# Tuning an antibody Fv against a DUF1801 protein

The target is a DUF1801 domain-containing protein from an Actinomycetes bacterium, and the sequence here may be just one domain of it. The site is mostly strands and loops, with a little helix.

Target sequence: MTKAEVTAHLKKFDQPQRAALEEVRKTISAALPGCKEVIKYGIPTFMLNGEAVIGLDGFSKHNSVFPYSGSFNSRMKDELATYAKTKGSIHFDRDKPMPKGLLRKIVKERLRQMQEV

Starting Fv: VH: QVQLVQSGAEVKKPGASVKVSCKASGYVFTDYTIHWVRQAPGQGLEWMGTIKPDDGKTNYAQKFQGRVSMTRDTSTSTVYMELSSLRYEDTAVYYCARTDFLDIGDDDDDDRLALEYWGQGTLVTVSS VL: QSVLTQPASVSGSPGQSITISCTGTSSDVKYFDYVSWYQQHPGKAPKLMIYEASQRASGVSSRFSGSKSGNTASLTISGLQAEDEADYYCFSRANKYSWVFGGGTKLTVL

Structure prediction before any mutation:
């Protein structure tokens, strides 16, 4: 499982969706120095110290960020208020990346959640 | 670092009950399903059941239905497995194991999950 | 309802490759996409090696690989080493409500 496998996975998406996903991937990677990128459950996933931190993937009508937690989204209720969500995912525009500032907050809060336990 | 720390070994007489604890740490307790698995001496692994710590819902292997009860205490991040009406063949090491987390909106998300972390095991000996 | 059948034992010499099979009796082929494999050394808890039939767990050597064809999943260990001597179990969903382990395979490294 390597960065090359994640790159190959994202190539299956057409533009502008692929560019949106790659921009989000770049922002998350920069916020997680020392992380490993793998494919986990068929999903591009950022691993740190053997633990899944954040996942990212594309779909036909949206993209998703996966915090790998069913309790994460409630920790950022106000910041995520305008985003469609499931218990374990945050949906964003298929063709437009999630804002960098929000992504950095998501990563930071996920790391905080993981450290609290 | 994820840890599952189980209670110590037990010696019980036939007909008694045993309650094994599994204390979780290093992760968000309510996000992950716990499986219980046992292994009789010299034998293979045997699945006993699951508990979802967020709502306490359980599924038990048919073999143990009516004799097993799995519970949890979210305030202490601990799951319990109680086996009643013990027999000599219930002598085994009992393990708790935690799944990974997946929610991508598919019906089979839970089906995909393997047992990523294991407790150290608890030996239960049933003897007269 | 599903039973997972594994050979009771397999053996190989250091440096060789071996394969352990896990065959289901159910026509529920979908659940075999989710087979996982566990290594167990004597006196130790099992360790996850492979999940979703072919994906290596974190920290598992690339010498371990998994595959699936129809009702049969396979664990292959290449470049066999002495520390690979252990018991190996497959595990999958048996039906909507239950899970099942294979009977286990003792690997001996000669």
């Amino acid at each position: 499982m390597t960065k090359a496998e994640v790159t190959a996975h994202l190539k299956k998406f057409d533009q502008p969706q692929r560019a949106a996903l790659e921009e989000v991937r770049k922002t998350i990677s920069a916020a997680l120095p020392g992380c490993k990128e793998v494919i986990k459950y068929g999903i591009p996933t950022f691993m740190l110290n053997g633990e899944a931190v954040i996942g990212l993937d594309g779909f036909s009508k949206h993209n998703s960020v996966f915090p790998y937690s069913g309790s994460f989204n409630s920790r950022m209720k106000d910041e995520l208020a305008t985003y469609a969500k499931t218990k374990g995912s945050i949906h964003f525009d298929r063709d437009k990346p999630m804002p960098k500032g929000l992504l950095r907050k998501i990563v930071k809060e996920r790391l905080r959640q993981m450290q609290e336990v | 670092q994820v840890q599952l720390v189980q209670s110590g070994a037990e010696v019980k007489k036939p007909g008694a009950s045993v309650k094994v604890s599994c204390k979780a740490s290093g992760y968000v307790f309510t996000d992950y399903t716990i499986h219980w698995v046992r292994q009789a001496p010299g034998q293979g692994l045997e699945w006993m059941g699951t508990i979802k710590p967020d709502d306490g819902k359980t599924n038990y292997a048919q073999k143990f239905q009516g004799r097993v009860s799995m519970t949890r205490d979210t305030s202490t991040s601990t799951v319990y497995m109680e086996l009643s009406s013990l027999r000599y063949e219930d002598t085994a090491v009992y393990y708790c194991a935690r799944t990974d987390f997946l929610d991508i909106g598919d019906d089979d998300d839970d089906d995909r999950l393997a047992l990523e972390y294991w407790g150290q095991g608890t030996l239960v000996t049933v003897s007269s | 309802q599903s039973v997972l059948t594994q050979p009771a034992s397999v053996s190989g010499s250091p440096g060789q490759s071996i394969t352990i099979s896990c065959t289901g009796t159910s026509s529920d082929v979908k659940y075999f996409d989710y087979v996982s494999w566990y290594q167990q050394h004597p006196g130790k808890a099992p360790k996850l090696m492979i999940y979703e039939a072919s994906q290596r767990a974190s920290g598992v050597s690339s010498r371990f690989s998994g595959s699936k064809s129809g009702n049969t999943a396979s664990l292959t260990i290449s470049g066999l080493q002495a520390e690979d001597e252990a018991d190996y179990y497959c595990f999958s969903r048996a039906n909507k409500y239950s899970w099942v382990f294979g009977g286990g395979t003792k690997l001996t490294v000669l």

None of these antibodies has been made or assayed, so every structure and outcome below is computed.

Numbering runs sequentially along each chain, not by an antibody scheme. Binder residues are marked VH or VL, and unmarked ones belong to the target. Each round is compared with the template, meaning the best design so far. At the start, CDR-H3 lies against Tyr41, Phe66 and the Tyr68 to Gly70 loop, CDR-H1 meets Ser69 to Ser71 and Gln113, and VH Asp54 forms a salt bridge with Lys87.

## Round 1: VH position 31

The replacement is VH p.Asp31Ser, and it is predicted to underperform the template by a wide margin. The aspartate rests against Ser69, hydrogen bonds to Ser69 and Ser71, and also bonds to the backbone of Gly70 and Ser71. With serine, no reliable binding pose emerges. A carboxylate can accept several hydrogen bonds at once, which a short, neutral hydroxyl presumably cannot reproduce.

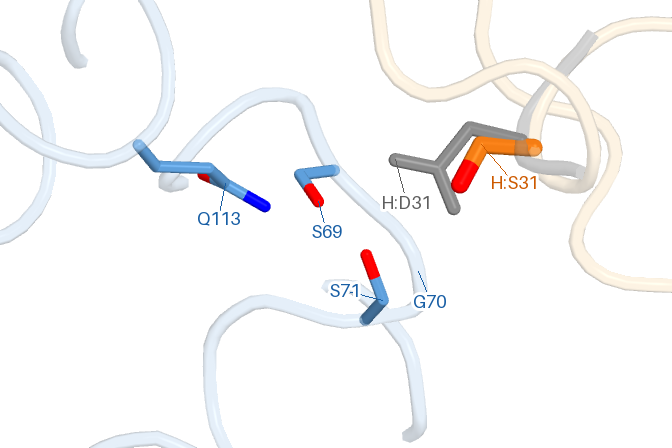
VH p.Asp31Ser laid onto the earlier pose near Ser69, Gly70 and Ser71, with the old side chain gray, the new one orange and target residues blue. In every panel, a dashed line is a polar contact in that particular model; a bond that most other predictions lack is treated as absent in the text.

## Round 2: VH position 101

Predicted affinity following VH p.Phe101Trp turns out much lower. The phenylalanine sits against Tyr68, Ser69, Gly70 and Gly88, while the tryptophan variant cannot be placed with confidence. My guess is that the larger indole fits poorly so close to the target's backbone.

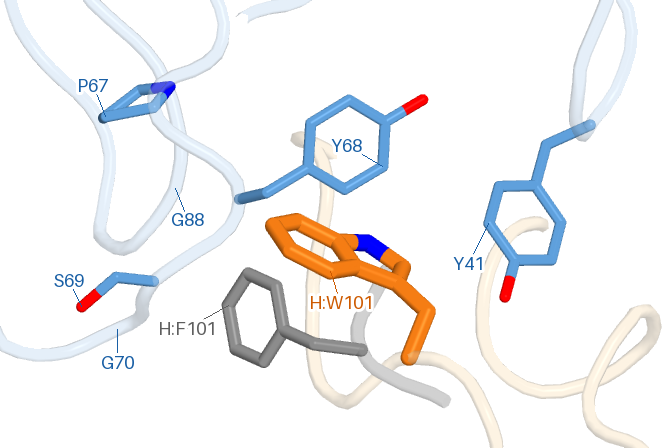
VH p.Phe101Trp with Tyr68, Ser69, Gly70 and Gly88.

## Round 3: VH position 103

With VH p.Asp103Tyr, modelled binding is about the same. The aspartate touches Gly88 and hydrogen bonds to its backbone. Tyrosine instead lies against Gly70 and Lys87 and hydrogen bonds to the lysine. Meanwhile VH Phe101 loses Gly88 and VH Leu113 loses Tyr41. It looks like an even trade, and the template stays.

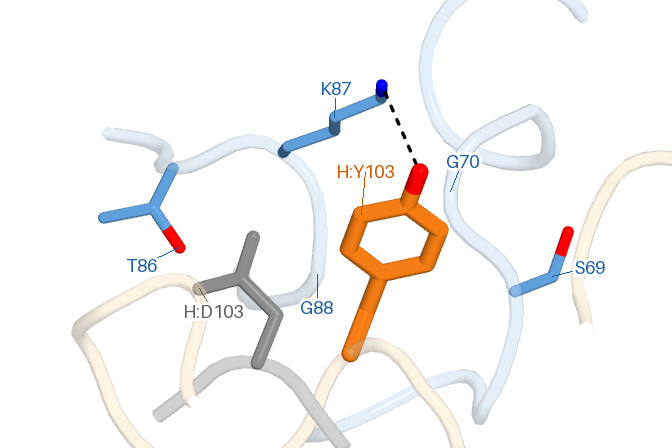
VH p.Asp103Tyr with Gly70, Lys87 and Gly88.

## Round 4: VH positions 27, 28 and 112

The binder is changed by VH p.Tyr27Gly + p.Val28Glu + p.Arg112Thr. What follows is a severe predicted impairment. In the template, VH Tyr27 grazes Val117, VH Val28 leans on Gln113, and VH Arg112 lies along Tyr41 and hydrogen bonds to its backbone. The variant has no trustworthy pose. It strips nonpolar surface from CDR-H1 and shortens a CDR-H3 contact residue at once, so the blame cannot be divided.

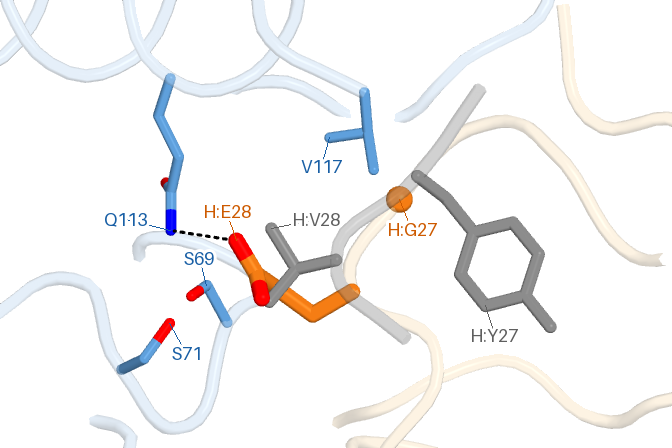
VH p.Val28Glu and p.Tyr27Gly with Ser69, Ser71, Gln113 and Val117.

## Round 5: VH position 112

Per the model, VH p.Arg112Leu sharply lowers affinity, again leaving no dependable pose. Arginine offers Tyr41 both a long side chain to lie against and hydrogen bond donors for its backbone. Leucine is nonpolar, shorter and has no side-chain donor, suggesting that hydrophobic contact alone is not enough here. Losing the arginine could also account for round 4, though that does not clear the other two replacements.

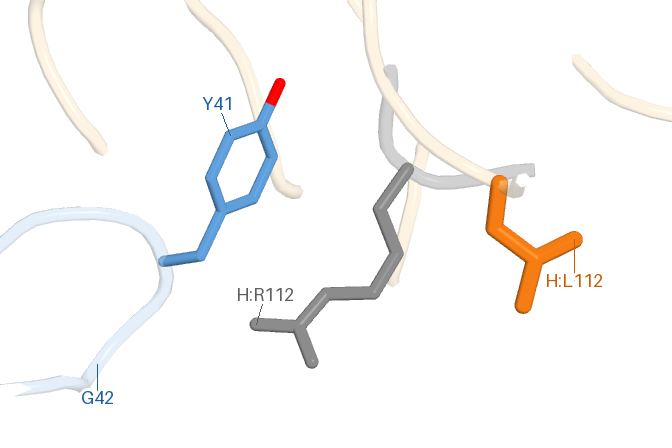
VH p.Arg112Leu beside Tyr41 and Gly42.

## Round 6: VH positions 31, 100 and 101

The set VH p.Asp31Glu + p.Asp100Phe + p.Phe101Leu falls far below the template in predicted binding. Three contact points change together: the VH Asp31 hydrogen bonds, the VH Phe101 ring against Tyr68 to Gly70, and VH Asp100, which pairs with Lys40 and hydrogen bonds to Tyr41. No convincing complex results. Glutamate keeps the charge at VH 31, but this round cannot tell us whether it would be tolerated alone.

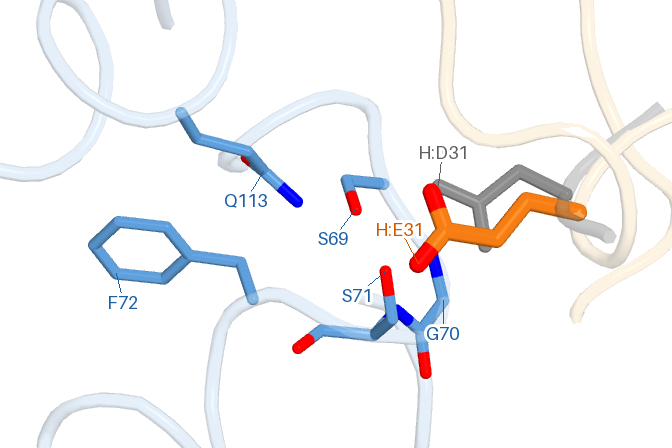
VH p.Asp31Glu laid onto the earlier pose near Ser69, Gly70, Ser71 and Phe72.

## Round 7: VH position 102

After VH p.Leu102Val, predicted affinity comes out higher. Leucine contacts Tyr41, whereas valine contacts Tyr68, and the whole pose shifts. VH Arg98 gains a salt bridge with Glu51. VH Asp100 swaps its Lys40 salt bridge for a backbone hydrogen bond, VH Phe101 picks up Lys40 and leaves Ser69, and VH Asp31 gives up the Ser71 backbone.

The smaller, beta-branched side chain may let CDR-H3 settle differently, so the benefit need not come from the valine's own contact. This variant becomes the template.

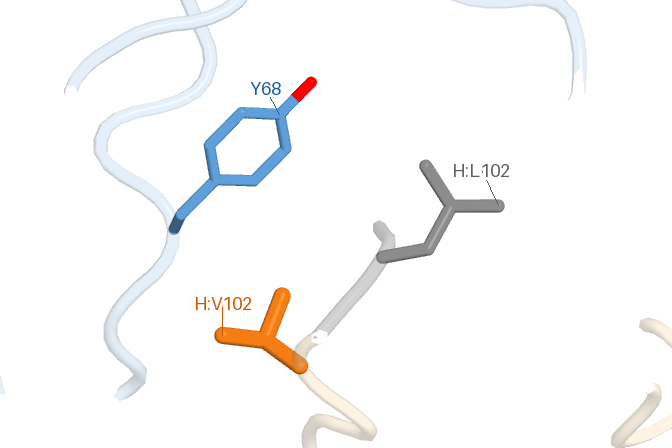
VH p.Leu102Val beside Tyr68, with the old binder laid onto the new pose.

## Round 8: VL position 51

With VL p.Tyr51Pro, binding is expected to be compromised. This framework tyrosine lies against Lys40 and Tyr41, and proline only brushes Tyr41. The VH Arg98 salt bridge to Glu51 and the VH Asp100 backbone bond to Lys40 also go. VH Glu116 no longer sits near the like-charged Glu51, but that relief apparently does not cover the losses.

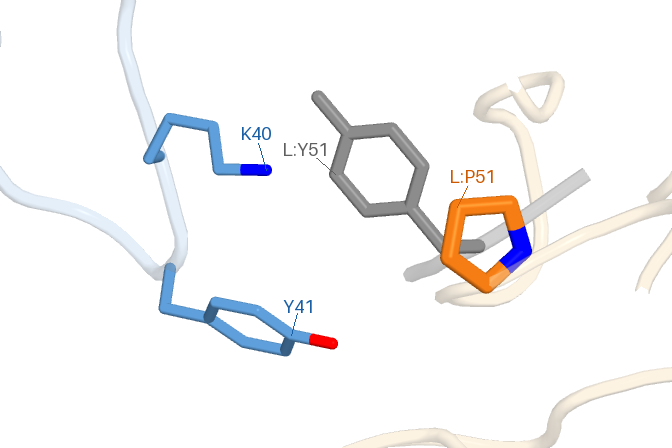
VL p.Tyr51Pro with Lys40 and Tyr41.

## Round 9: VH position 101

The current template is changed by VH p.Phe101Trp, and modelled binding is impaired. In this pose phenylalanine touches Lys40, Tyr41, Ala52 and Tyr68. Tryptophan keeps all but Ala52, while VH Ile104 loses Ser69 and Gly70. VH Val28 gains Val117, and VH Glu116 again moves clear of Glu51. The penalty is milder than in round 2, but in both settings the bigger ring seems to fit less well.

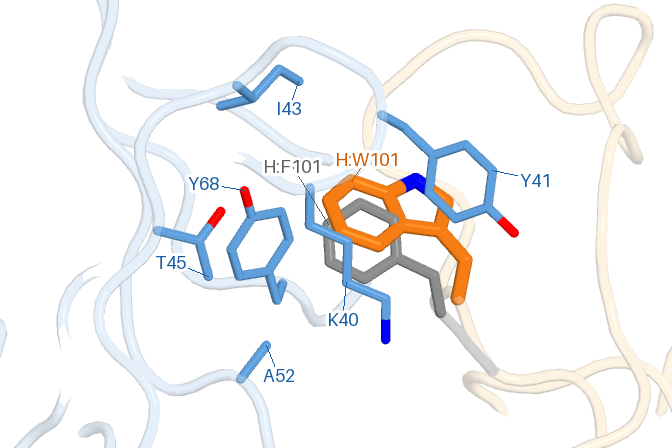
VH p.Phe101Trp with Lys40, Tyr41, Ala52 and Tyr68.

## Round 10: VH positions 28 and 113, VL position 51

According to the model, VH p.Val28Ile + VH p.Leu113Gly + VL p.Tyr51Pro boosts affinity. Isoleucine keeps valine's contact with Gln113 and extends to Val117. VH Gly113 and VL Pro51 only skim Tyr41, where their predecessors sat firmly. The pose shifts again: VH Phe101 trades Lys40 and Ala52 for Ile43, VH Ile104 gains Ile43 and Phe66, and the VH Arg98 salt bridge is lost.

Trimming bulk around Tyr41 may let CDR-H3 reach that hydrophobic patch. No single replacement can claim the gain, and the proline on its own hurt this same template in round 8. All three are carried forward.

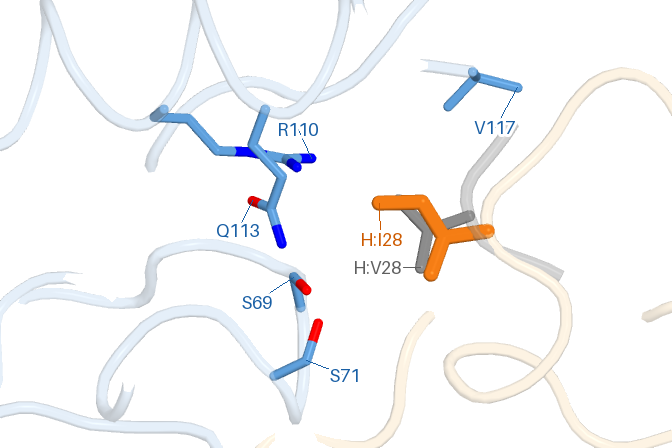
VH p.Val28Ile with Arg110, Gln113 and Val117.

## Round 11: VH position 102

VH p.Val102Trp is predicted to underperform the template. Tryptophan keeps valine's contact with Tyr68 and adds Ser69 and Gly88, and VH Phe101 regains Lys40. However, VH Asp106 loses its hydrogen bond to Ser89. Extra contact is no guarantee of a better fit. Since valine also beat leucine, I read this position as preferring a compact side chain.

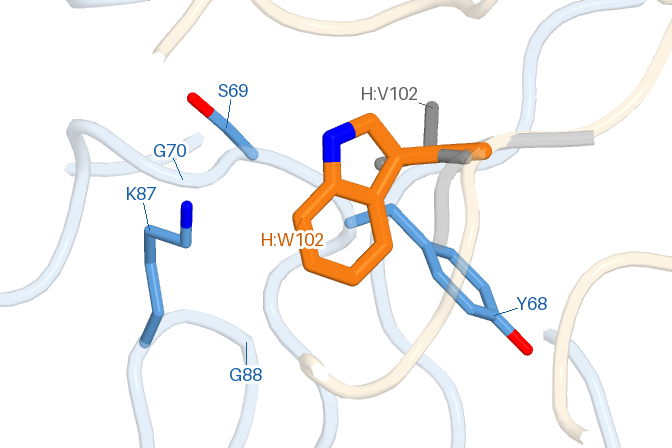
VH p.Val102Trp with Tyr68, Ser69 and Gly88.

## Round 12: VH position 31

Computed affinity following VH p.Asp31Tyr is far lower. In this template the aspartate still touches Ser69 and hydrogen bonds to it and to the Gly70 backbone. Tyrosine yields no credible pose. A bulky, neutral ring is probably a poor stand-in for a small carboxylate held against a loop.

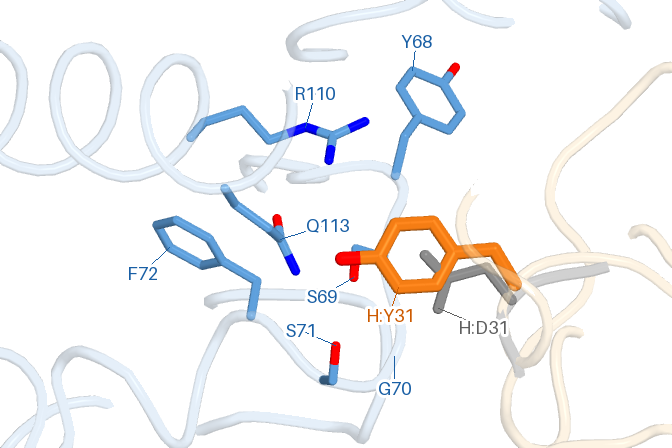
VH p.Asp31Tyr laid onto the earlier pose near Tyr68, Ser69, Gly70 and Ser71.

## Round 13: VH positions 26, 106 and 113

With VH p.Gly26Arg + p.Asp106Ser + p.Gly113Pro, binding would probably be badly compromised, going by the model. VH Arg26 just grazes Val117, as the glycine did. VH Ser106 drops the Ser89 hydrogen bond and finds no lasting partner, and VH Pro113 loses the faint touch on Tyr41. VH Asp100 recovers its Lys40 salt bridge.

These modest contact changes do not fully explain so large a drop. Replacing two glycines could strain the loops, but nothing here isolates a cause.

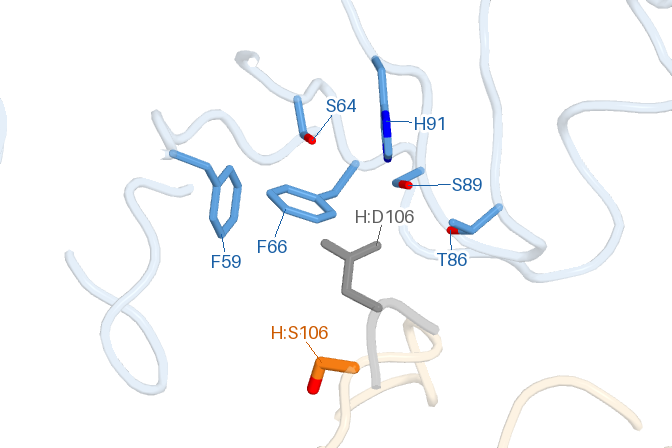
VH p.Asp106Ser with Phe59, Ser64, Phe66, Ser89 and His91.

## Round 14: VH position 31

The binder takes VH p.Asp31Gln, and the predicted result is a heavy loss of binding. The aspartate's hydrogen bonds to Ser69 and Gly70 give way to glancing contacts with Tyr68, Ser69 and Arg110. VH Ile28 also loses Gln113 and VH Ile104 loses Ile43, although VH Phe101 gains Lys40. Serine, tyrosine and glutamine have now each done much worse alone, suggesting that aspartate's charge, its short reach or both matter.

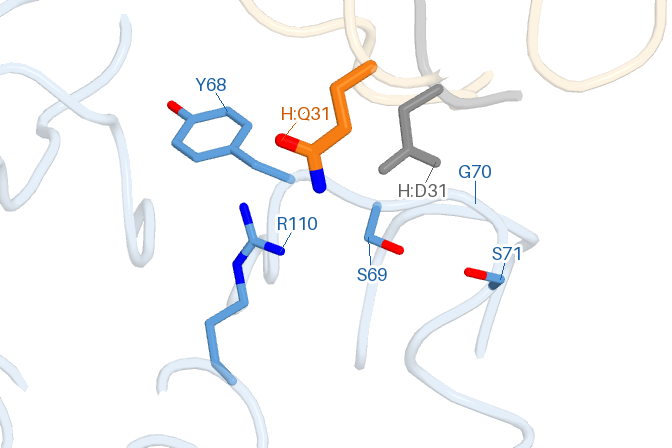
VH p.Asp31Gln with Tyr68, Ser69, Gly70 and Arg110.

## Round 15: VH position 106

Per the model, VH p.Asp106Glu raises affinity. Aspartate hydrogen bonds only to Ser89. Glutamate keeps that bond, adds bonds to His62, Ser64 and His91, and nestles against Phe59, Phe66 and Ser89. Elsewhere, VH Asp54 comes to rest against Lys87.

The charge is unchanged, so reach is the likely explanation: one more methylene carries the carboxylate into a cluster of histidine and serine donors, with aromatic rings alongside. This becomes the template.

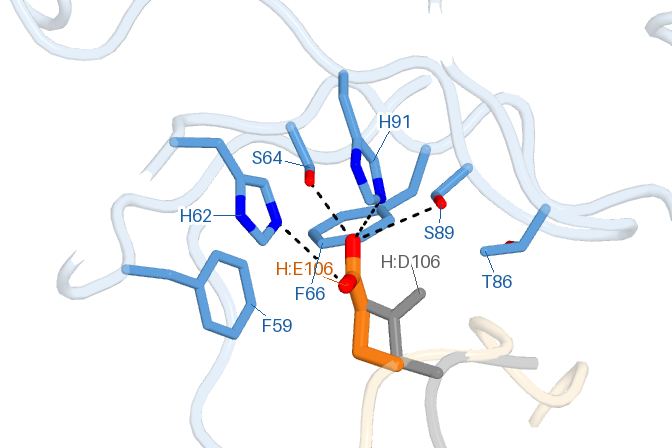
VH p.Asp106Glu with Phe59, His62, Ser64, Phe66, Ser89 and His91.

## Round 16: VH positions 26, 27 and 28

The set VH p.Gly26Leu + p.Tyr27Glu + p.Ile28Glu trails the template in predicted binding. VH Gly26 and VH Tyr27 lightly touch Val117, and VH Ile28 lies against Gln113 and Val117. None of the new residues holds a stable contact, and VH Asp31 loses its hydrogen bond to Ser69. Two carboxylates seem ill suited to this uncharged patch, though the three effects cannot be separated.

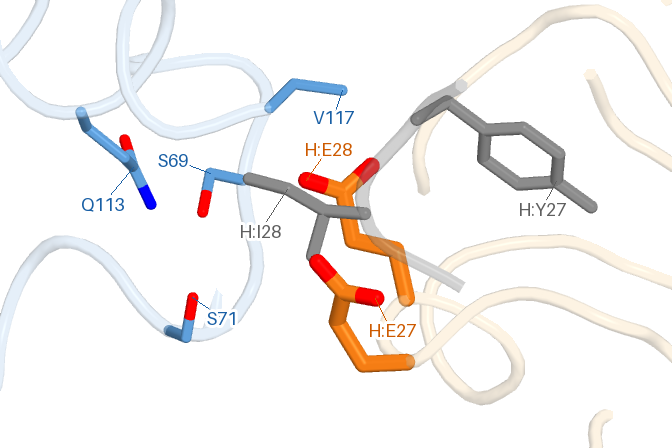
VH p.Ile28Glu and p.Tyr27Glu with Ser69, Ser71, Gln113 and Val117.

## The resulting design

The best design is the round 15 variant, carrying VH p.Val28Ile + p.Leu102Val + p.Asp106Glu + p.Leu113Gly and VL p.Tyr51Pro. It is predicted to bind far better than the starting Fv, with a confidently modelled interface.

Final Fv: VH: QVQLVQSGAEVKKPGASVKVSCKASGYIFTDYTIHWVRQAPGQGLEWMGTIKPDDGKTNYAQKFQGRVSMTRDTSTSTVYMELSSLRYEDTAVYYCARTDFVDIGEDDDDDRGALEYWGQGTLVTVSS VL: QSVLTQPASVSGSPGQSITISCTGTSSDVKYFDYVSWYQQHPGKAPKLMIPEASQRASGVSSRFSGSKSGNTASLTISGLQAEDEADYYCFSRANKYSWVFGGGTKLTVL

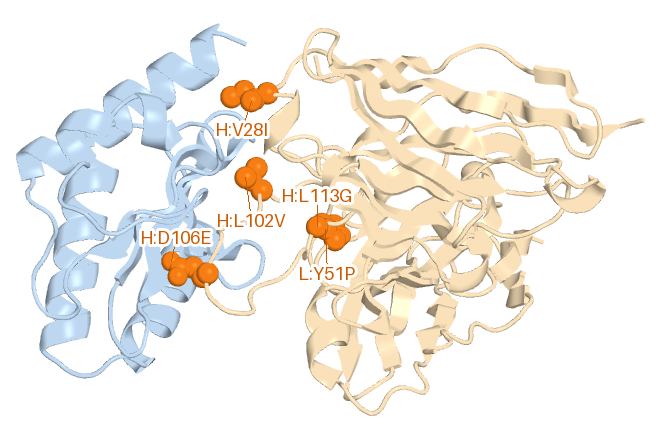
The whole final complex, with the target pale blue, the binder pale orange and side chains that differ from the start as orange spheres.

## What this target wants

The predictions favor two carboxylates of different reach: aspartate at VH 31 for the Ser69 and Gly70 loop, and glutamate at VH 106 for His62, Ser64, Ser89 and His91. They also favor arginine at VH 112, which lies along Tyr41 and bonds to its backbone. VH Asp100, VH Ala114, VL Tyr34 and VL Glu52 surround that same tyrosine, and VH Asp54 pairs with Lys87, although none of these was varied alone.

For the nonpolar contacts, the models prefer moderate size: phenylalanine at VH 101 against Tyr41 and Ile43, and valine at VH 102 against Tyr68. VH Ile104, never varied, covers Ile43 and Phe66. Isoleucine at VH 28, glycine at VH 113 and proline at VL 51 are supported only as a set. VH 103 accepted aspartate or tyrosine about equally in the starting pose.

The predictions argue against neutral replacements at VH 31, leucine at VH 112, tryptophan at VH 101 or 102, and the VL 51 proline without its partners. More tentatively, since they came only in combinations, avoid acidic residues facing Gln113 and Val117.